Minibinder variants against the PDGF-C CUB domain

The target was the CUB domain of platelet-derived growth factor C from Gekko japonicus.

Target sequence: HEKIITVSANGSIHSPKFPYTYPRNTVLVWRLVAIEENVLIQLTFDERFGLEDPEDDICKYDFVEVEEPSDGSILGRWCGSTAVPGKQISKGNQIRIRFVSDEYFPSEPGFCIHYTLL

Starting binder sequence: QSYREEMEPLFPRLQRQAAKGKATPEDFDDIEEFARLRLNESDRTEWLGRIKELREEAEAAAAQ

Predicted complex (target, then binder):
């Protein structure tokens, strides 16, 4: 279920069919692993970010979440279309990204995350 | 009943999408399908009526 991506250069991951409607009832997990152990991974979100809006300021339905694997801390969880998530930087050479959607109201465009090594 | 409880949170989500101009015909169709297939007769009548009114409001707003 988790897709491991070995990172040696810049690249990207995105919701299926970005920037078009993303799939319903989907959980996708990426684990980015840099070949070099002494580097960090920087994530930059494409400005076209958009998922179903939060309810009561909580991303209950559709969201993208970034987790630091070394301690399990959540760097952020985002949804909606009013703001693009800010830059994220891992604590080590790995980072986990999780996308979740439910059955209703898929939104365009979804998301695209560009990653680089620091 | 259980399905009525599942329907109740879906309608406010549809309302919010419609209010922002983001609700598609498919969004309305999906919620109507839930009502037709899952709800008992009285709940179905109530919810289909409310969905129909919302759809008409959204269509009227788009025509302006």
């Amino acid at each position: 279920h988790e897709k491991i991506i070995t990172v040696s250069a810049n690249g990207s991951i995105h919701s299926p069919k970005f920037p078009y409607t993303y799939p319903r009832n989907t959980v996708l997990v990426w684990r980015l692993v840099a070949i070099e152990e002494n580097v960090l991974i920087q994530l930059t979100f494409d400005e076209r970010f958009g998922l179903e809006d939060p309810e009561d300021d909580i991303c209950k339905y559709d969201f993208v979440e970034v987790e630091e694997p070394s301690d399990g801390s959540i760097l952020g969880r985002w949804c909606g279309s009013t703001a693009v998530p800010g830059k994220q930087i891992s604590k080590g050479n790995q980072i986990r990204i999780r996308f979740v959607s439910d059955e209703y109201f898929p939104s365009e465009p979804g998301f695209c995350i560009h990653y680089t090594l620091l | 009943q259980s399905y009525r409880e599942e329907m109740e949170p879906l309608f406010p989500r549809l309302q919010r999408q419609a209010a922002k101009g983001k609700a598609t015909p498919e969004d309305f169709d999906d919620i109507e399908e839930f009502a037709r297939l899952r709800l008992n007769e009285s709940d179905r009548t109530e919810w289909l009526g409310r969905i129909k009114e919302l759809r008409e409001e959204a269509e009227a707003a788009a025509a302006q």

All structures were predicted, and every outcome came from comparing computed interfaces rather than from measurement.

The first variant made p.Arg16Tyr + p.Lys22Ala in the starting binder, and predicted affinity fell sharply. Binder Arg16, in helix 1, had formed a salt bridge with target Glu55, and Lys22, in the following loop, had hydrogen-bonded to target Ser81. The variant could not be placed reliably on the target, and neither mutation could be blamed alone. The starting design remained the incumbent.

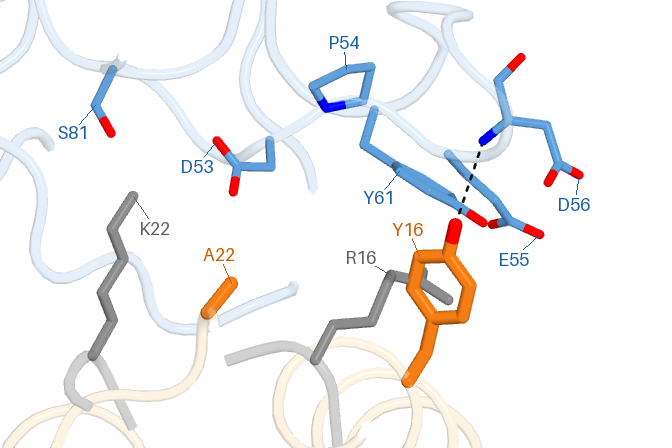
The p.Arg16Tyr + p.Lys22Ala sites, with old side chains in gray, new ones in orange and target residues, including Glu55 and Ser81, in blue. Dashes in these pictures mark polar contacts in a single prediction; a bond that most other predictions lack is treated as absent in the text.

With p.Glu53Val, the modelled interface was essentially unchanged, and the mutation was not kept. This binder position lay in helix 3, where neither glutamate nor valine made a lasting contact with the target.

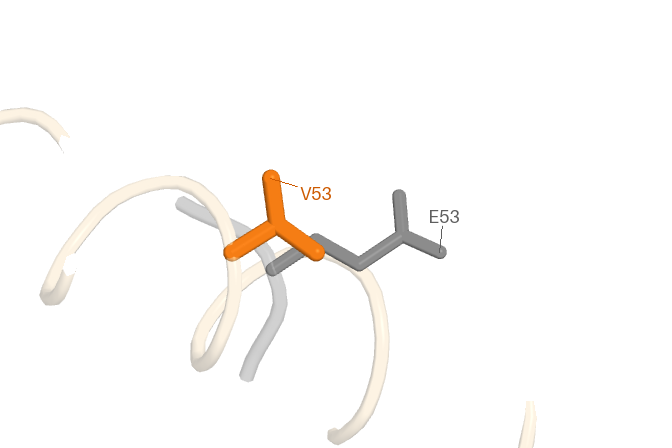
The binder's p.Glu53Val site, with no target residue near enough to draw.

The mutation p.Gln17Arg made the modelled interaction stronger. Binder Gln17, in helix 1, had rested against target Phe105; arginine preserved that contact and added a hydrogen bond to target Ser107, probably through its longer reach. This variant became the incumbent.

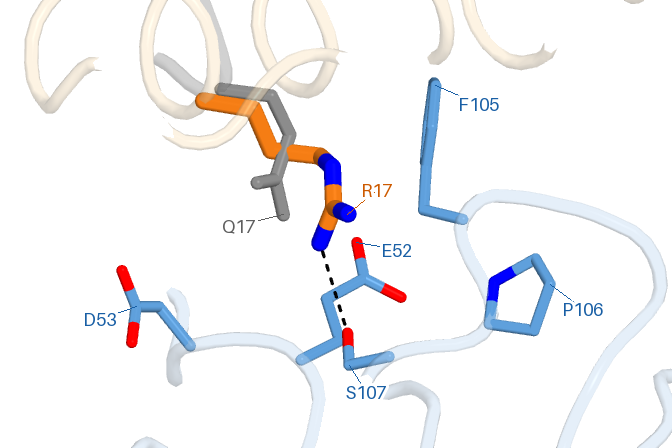
Binder p.Gln17Arg with target Phe105, Pro106 and Ser107.

After p.Leu10Phe, the modelled interface deteriorated severely. Both side chains at this helix 1 position lay against target Tyr104, so the contacts alone did not explain the loss. A rigid ring may have fitted the space less well than leucine, which was retained.

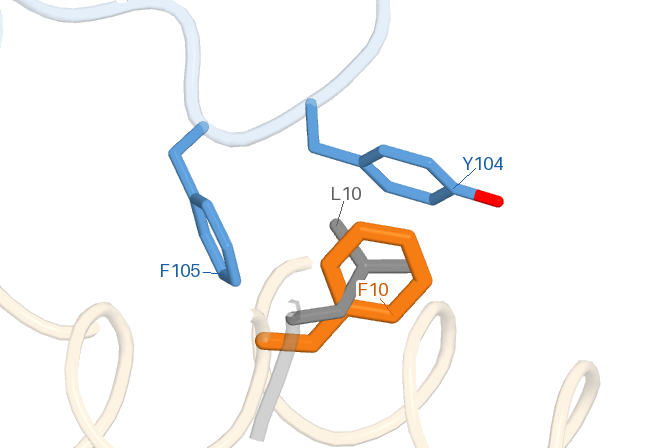
Binder p.Leu10Phe beside target Tyr104 and Phe105.

Next came p.Arg13Gly, which caused a steep fall in predicted affinity. From helix 1, binder Arg13 had formed salt bridges with target Glu52 and Asp102 while leaning on target Tyr61 and Phe105. The variant had no dependable bound position and was dropped. Glycine removed the whole side chain and may also have loosened the helix.

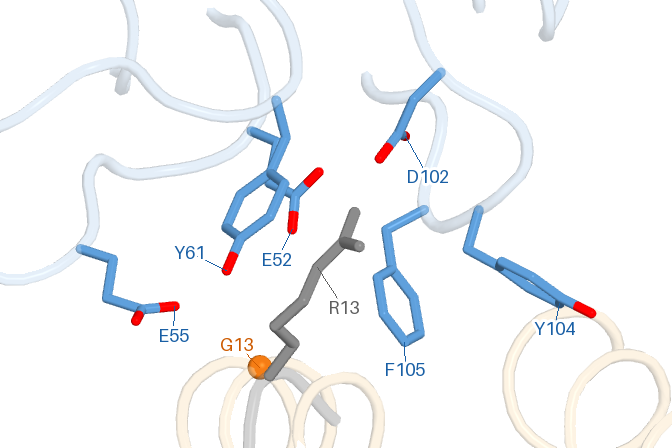
The p.Arg13Gly variant overlaid on the incumbent's pose, with target Glu52, Tyr61, Asp102 and Phe105.

The modelled interaction also got far weaker with p.Leu14Phe. Binder Leu14, in helix 1, had nestled against target Phe105, whereas the variant gave no trustworthy arrangement of the complex. Crowding by the larger ring was a plausible cause, and leucine stayed.

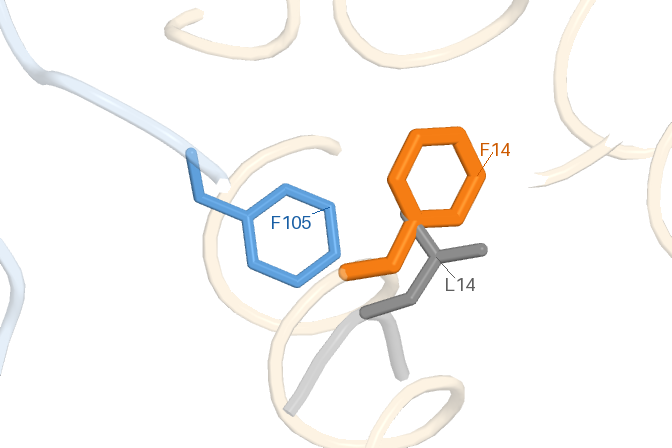
Binder p.Leu14Phe next to target Phe105.

The p.Arg16Asn variant left predicted affinity about level. Binder Arg16 had lain against target Glu55 in a salt bridge, while asparagine hydrogen-bonded to target Asp53 instead. One polar contact with this acidic loop apparently made up for the other. The incumbent kept arginine.

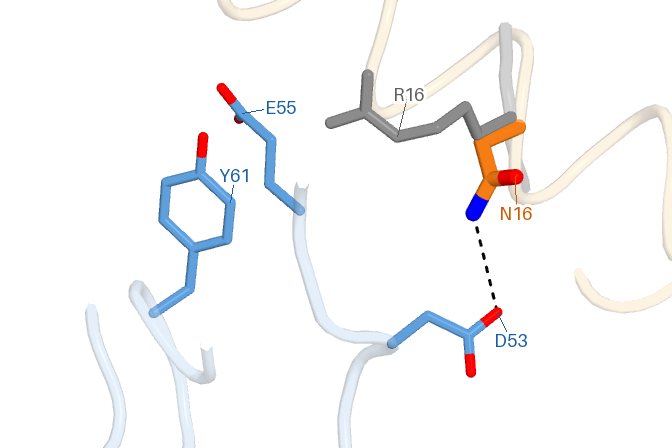
Binder p.Arg16Asn with target Asp53, Glu55 and Tyr61.

With p.Pro9Glu, the modelled interface improved, giving a new incumbent. Binder Pro9 had made no consistent target contact, and glutamate only grazed target Tyr61, which hardly accounted for the gain. Replacing proline may have steadied helix 1, and the negative charge may have suited nearby target Lys60, although no salt bridge was seen.

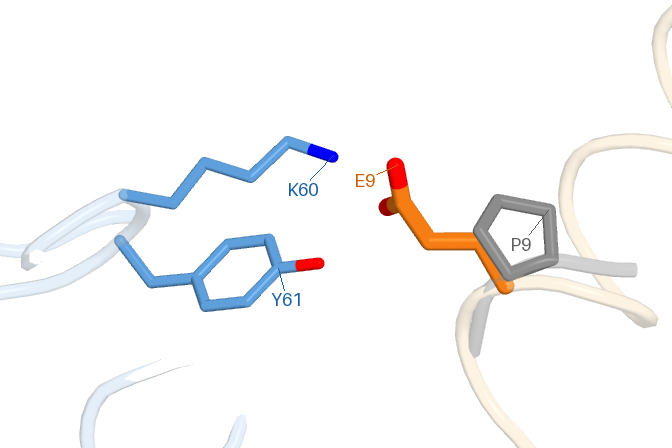
Binder p.Pro9Glu near target Lys60 and Tyr61.

Predicted affinity fell heavily with p.Asp27Ala, which was discarded. Binder Asp27, in helix 2, had touched target Phe105, and alanine still did, leaving the result unexplained by the contacts. The greater size of aspartate, or its charge, may have mattered.

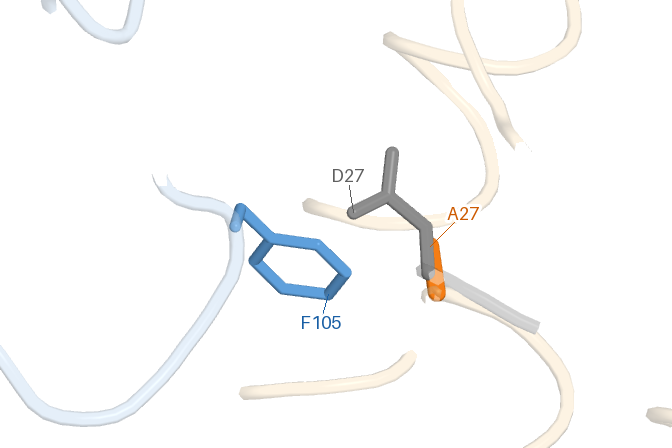
Binder p.Asp27Ala beside target Phe105.

The pair p.Leu14Val + p.Asp30Glu weakened the modelled interaction and was not adopted. Binder Val14 still met target Phe105, which binder Leu10 now also reached. In helix 2, Glu30 preserved the salt bridge from Asp30 to target Arg24, but both this position and binder Ile31 lost contact with target Tyr104. Poorer enclosure of that tyrosine was a possible cause, though the mutations' effects could not be separated.

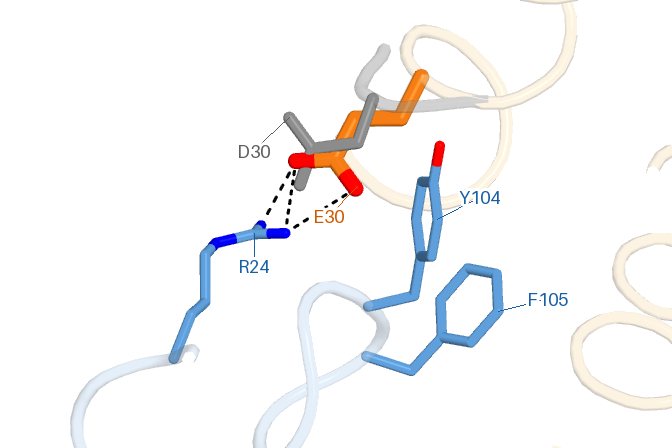
Binder p.Asp30Glu with target Arg24, Tyr104 and Phe105.

A single mutation at one of those sites, p.Asp30Val, lowered predicted affinity. Valine stayed against target Tyr104 but could not pair with target Arg24. Together with the preceding variant, this suggested that binder Asp30 was useful for supplying both charge and close packing, and it was retained.

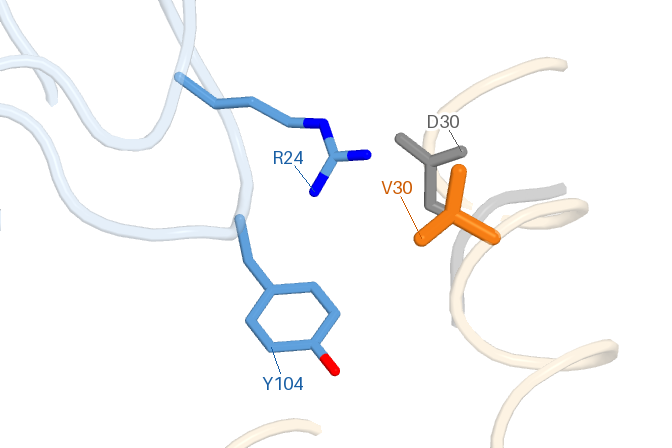
Binder p.Asp30Val with target Arg24 and Tyr104.

Predicted affinity rose with p.Glu6Arg + p.Pro12Arg. Neither of the original helix 1 residues had engaged the target consistently. Now binder Arg6 formed a salt bridge with target Glu103, and binder Arg12 with target Glu55, while binder Arg13 gained a hydrogen bond to the backbone of target Tyr104. Better charge matching and the removal of a helical proline could both have helped, but neither mutation was tested alone. Both passed into the incumbent.

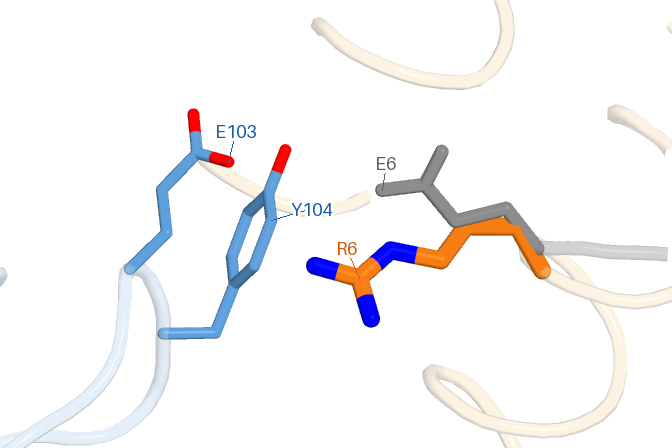
Binder p.Glu6Arg with target Glu103 and Tyr104.

On that background, p.Leu10Tyr made the modelled interface deteriorate greatly. Tyrosine maintained the contact with target Tyr104 and added a hydrogen bond to target Glu103, and binder Glu26 gained a salt bridge to target Arg24. These additions offered no explanation for the decline; as with phenylalanine, an aromatic ring may have fitted poorly. The incumbent kept Leu10.

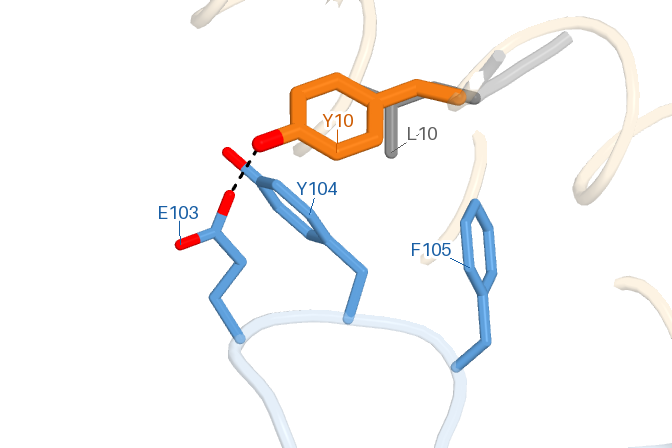
Binder p.Leu10Tyr with target Glu103, Tyr104 and Phe105.

The combination p.Leu10Phe + p.Phe34Tyr gave a weaker modelled interaction and was set aside. Binder Phe10 sat against target Tyr104 as leucine had, and position 34, in helix 2, only brushed that residue before and after. The loss was smaller than with p.Leu10Phe alone, but the incumbent had changed in between, so p.Phe34Tyr could not be credited.

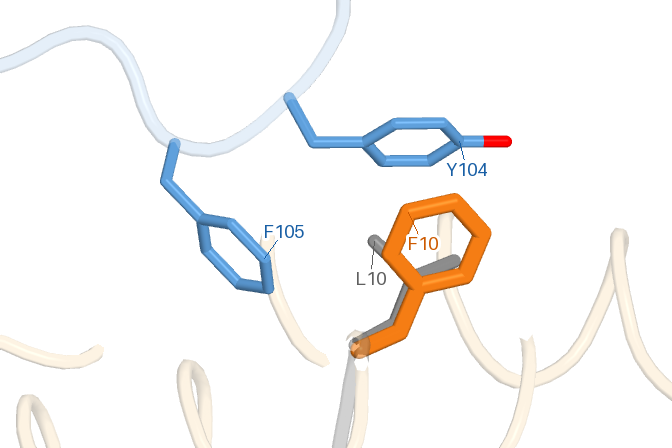
The p.Leu10Phe site of the paired variant, with target Tyr104 and Phe105.

The reversion p.Arg17Gln brought predicted affinity down. Glutamine still touched target Phe105 but lacked arginine's hydrogen bonds to target Ser107 and the backbone of target Pro106. Binder Arg13 also lost its bond to the target Tyr104 backbone. A new salt bridge and packing between binder Lys22 and target Glu108 evidently did not compensate, so Arg17 stayed.

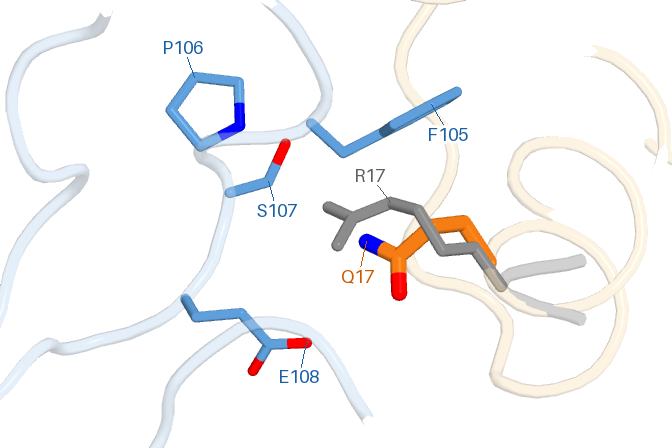
Binder p.Arg17Gln with target Phe105, Pro106, Ser107 and Glu108.

With p.Glu9Arg, the modelled interaction became much weaker. In the incumbent, binder Glu9 had by now settled against target Tyr61, whereas arginine only skimmed target Tyr61 and Glu55. Lost packing may have contributed, as may repulsion from binder Arg6, Arg12 and Arg13. Glutamate was kept.

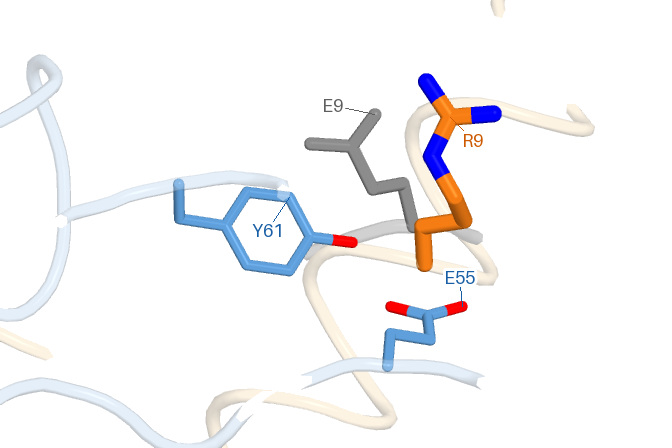
Binder p.Glu9Arg near target Glu55 and Tyr61.

The mutation p.Lys20Gln made no appreciable difference to predicted affinity and was not carried forward. Binder Lys20, at the end of helix 1, had packed against target Asp53 in a salt bridge. Glutamine offered that residue a hydrogen bond, which seemed to serve about as well.

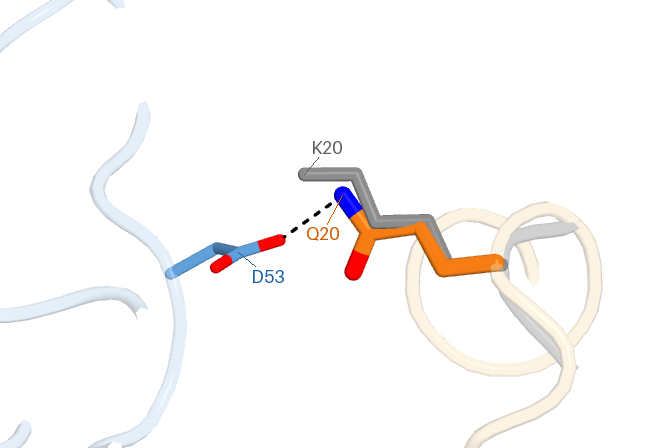
Binder p.Lys20Gln beside target Asp53.

The best design overall carried p.Glu6Arg + p.Pro9Glu + p.Pro12Arg + p.Gln17Arg. Its predicted affinity was far above that of the starting binder, and its interface was modelled with confidence.

Final binder sequence: QSYRERMEELFRRLQRRAAKGKATPEDFDDIEEFARLRLNESDRTEWLGRIKELREEAEAAAAQ

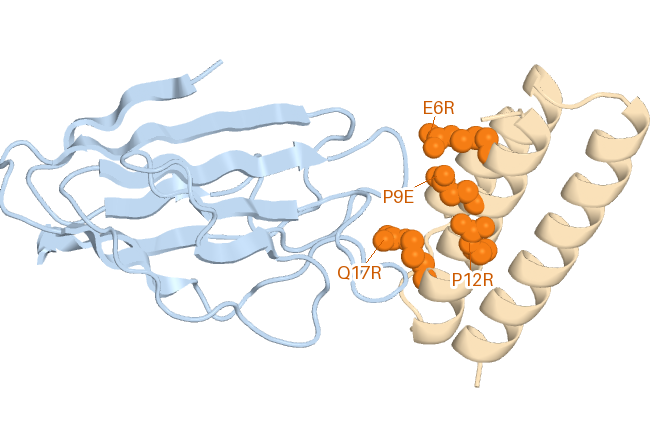
The whole final complex, with the target in pale blue, the binder in pale orange and side chains that differ from the start as orange spheres.

The predictions favored a binder that enclosed the target's loop residues Tyr104 and Phe105 with aliphatic side chains: Leu10 and Leu14 from helix 1, joined by the untested Ile31 from helix 2. Aspartate was preferred at binder position 27, against target Phe105, and at position 30, where it reached both target Arg24 and Tyr104. Around this core, the favored helix 1 placed Arg13 against target Glu52 and Asp102, Arg17 along target Phe105 to Ser107, and the jointly introduced Arg6 and Arg12 opposite target Glu103 and Glu55. Glutamate suited binder position 9, beside target Tyr61, while positions 16 and 20 each tolerated a neutral amide that hydrogen-bonded to target Asp53.

The predictions disfavored aromatic rings at binder positions 10 and 14, cutting back Arg13 or Asp27, glutamine at position 17 and valine at position 30. They also disfavored arginine at position 9, so even on this largely acidic site, added positive charge appeared useful only where it could reach a partner.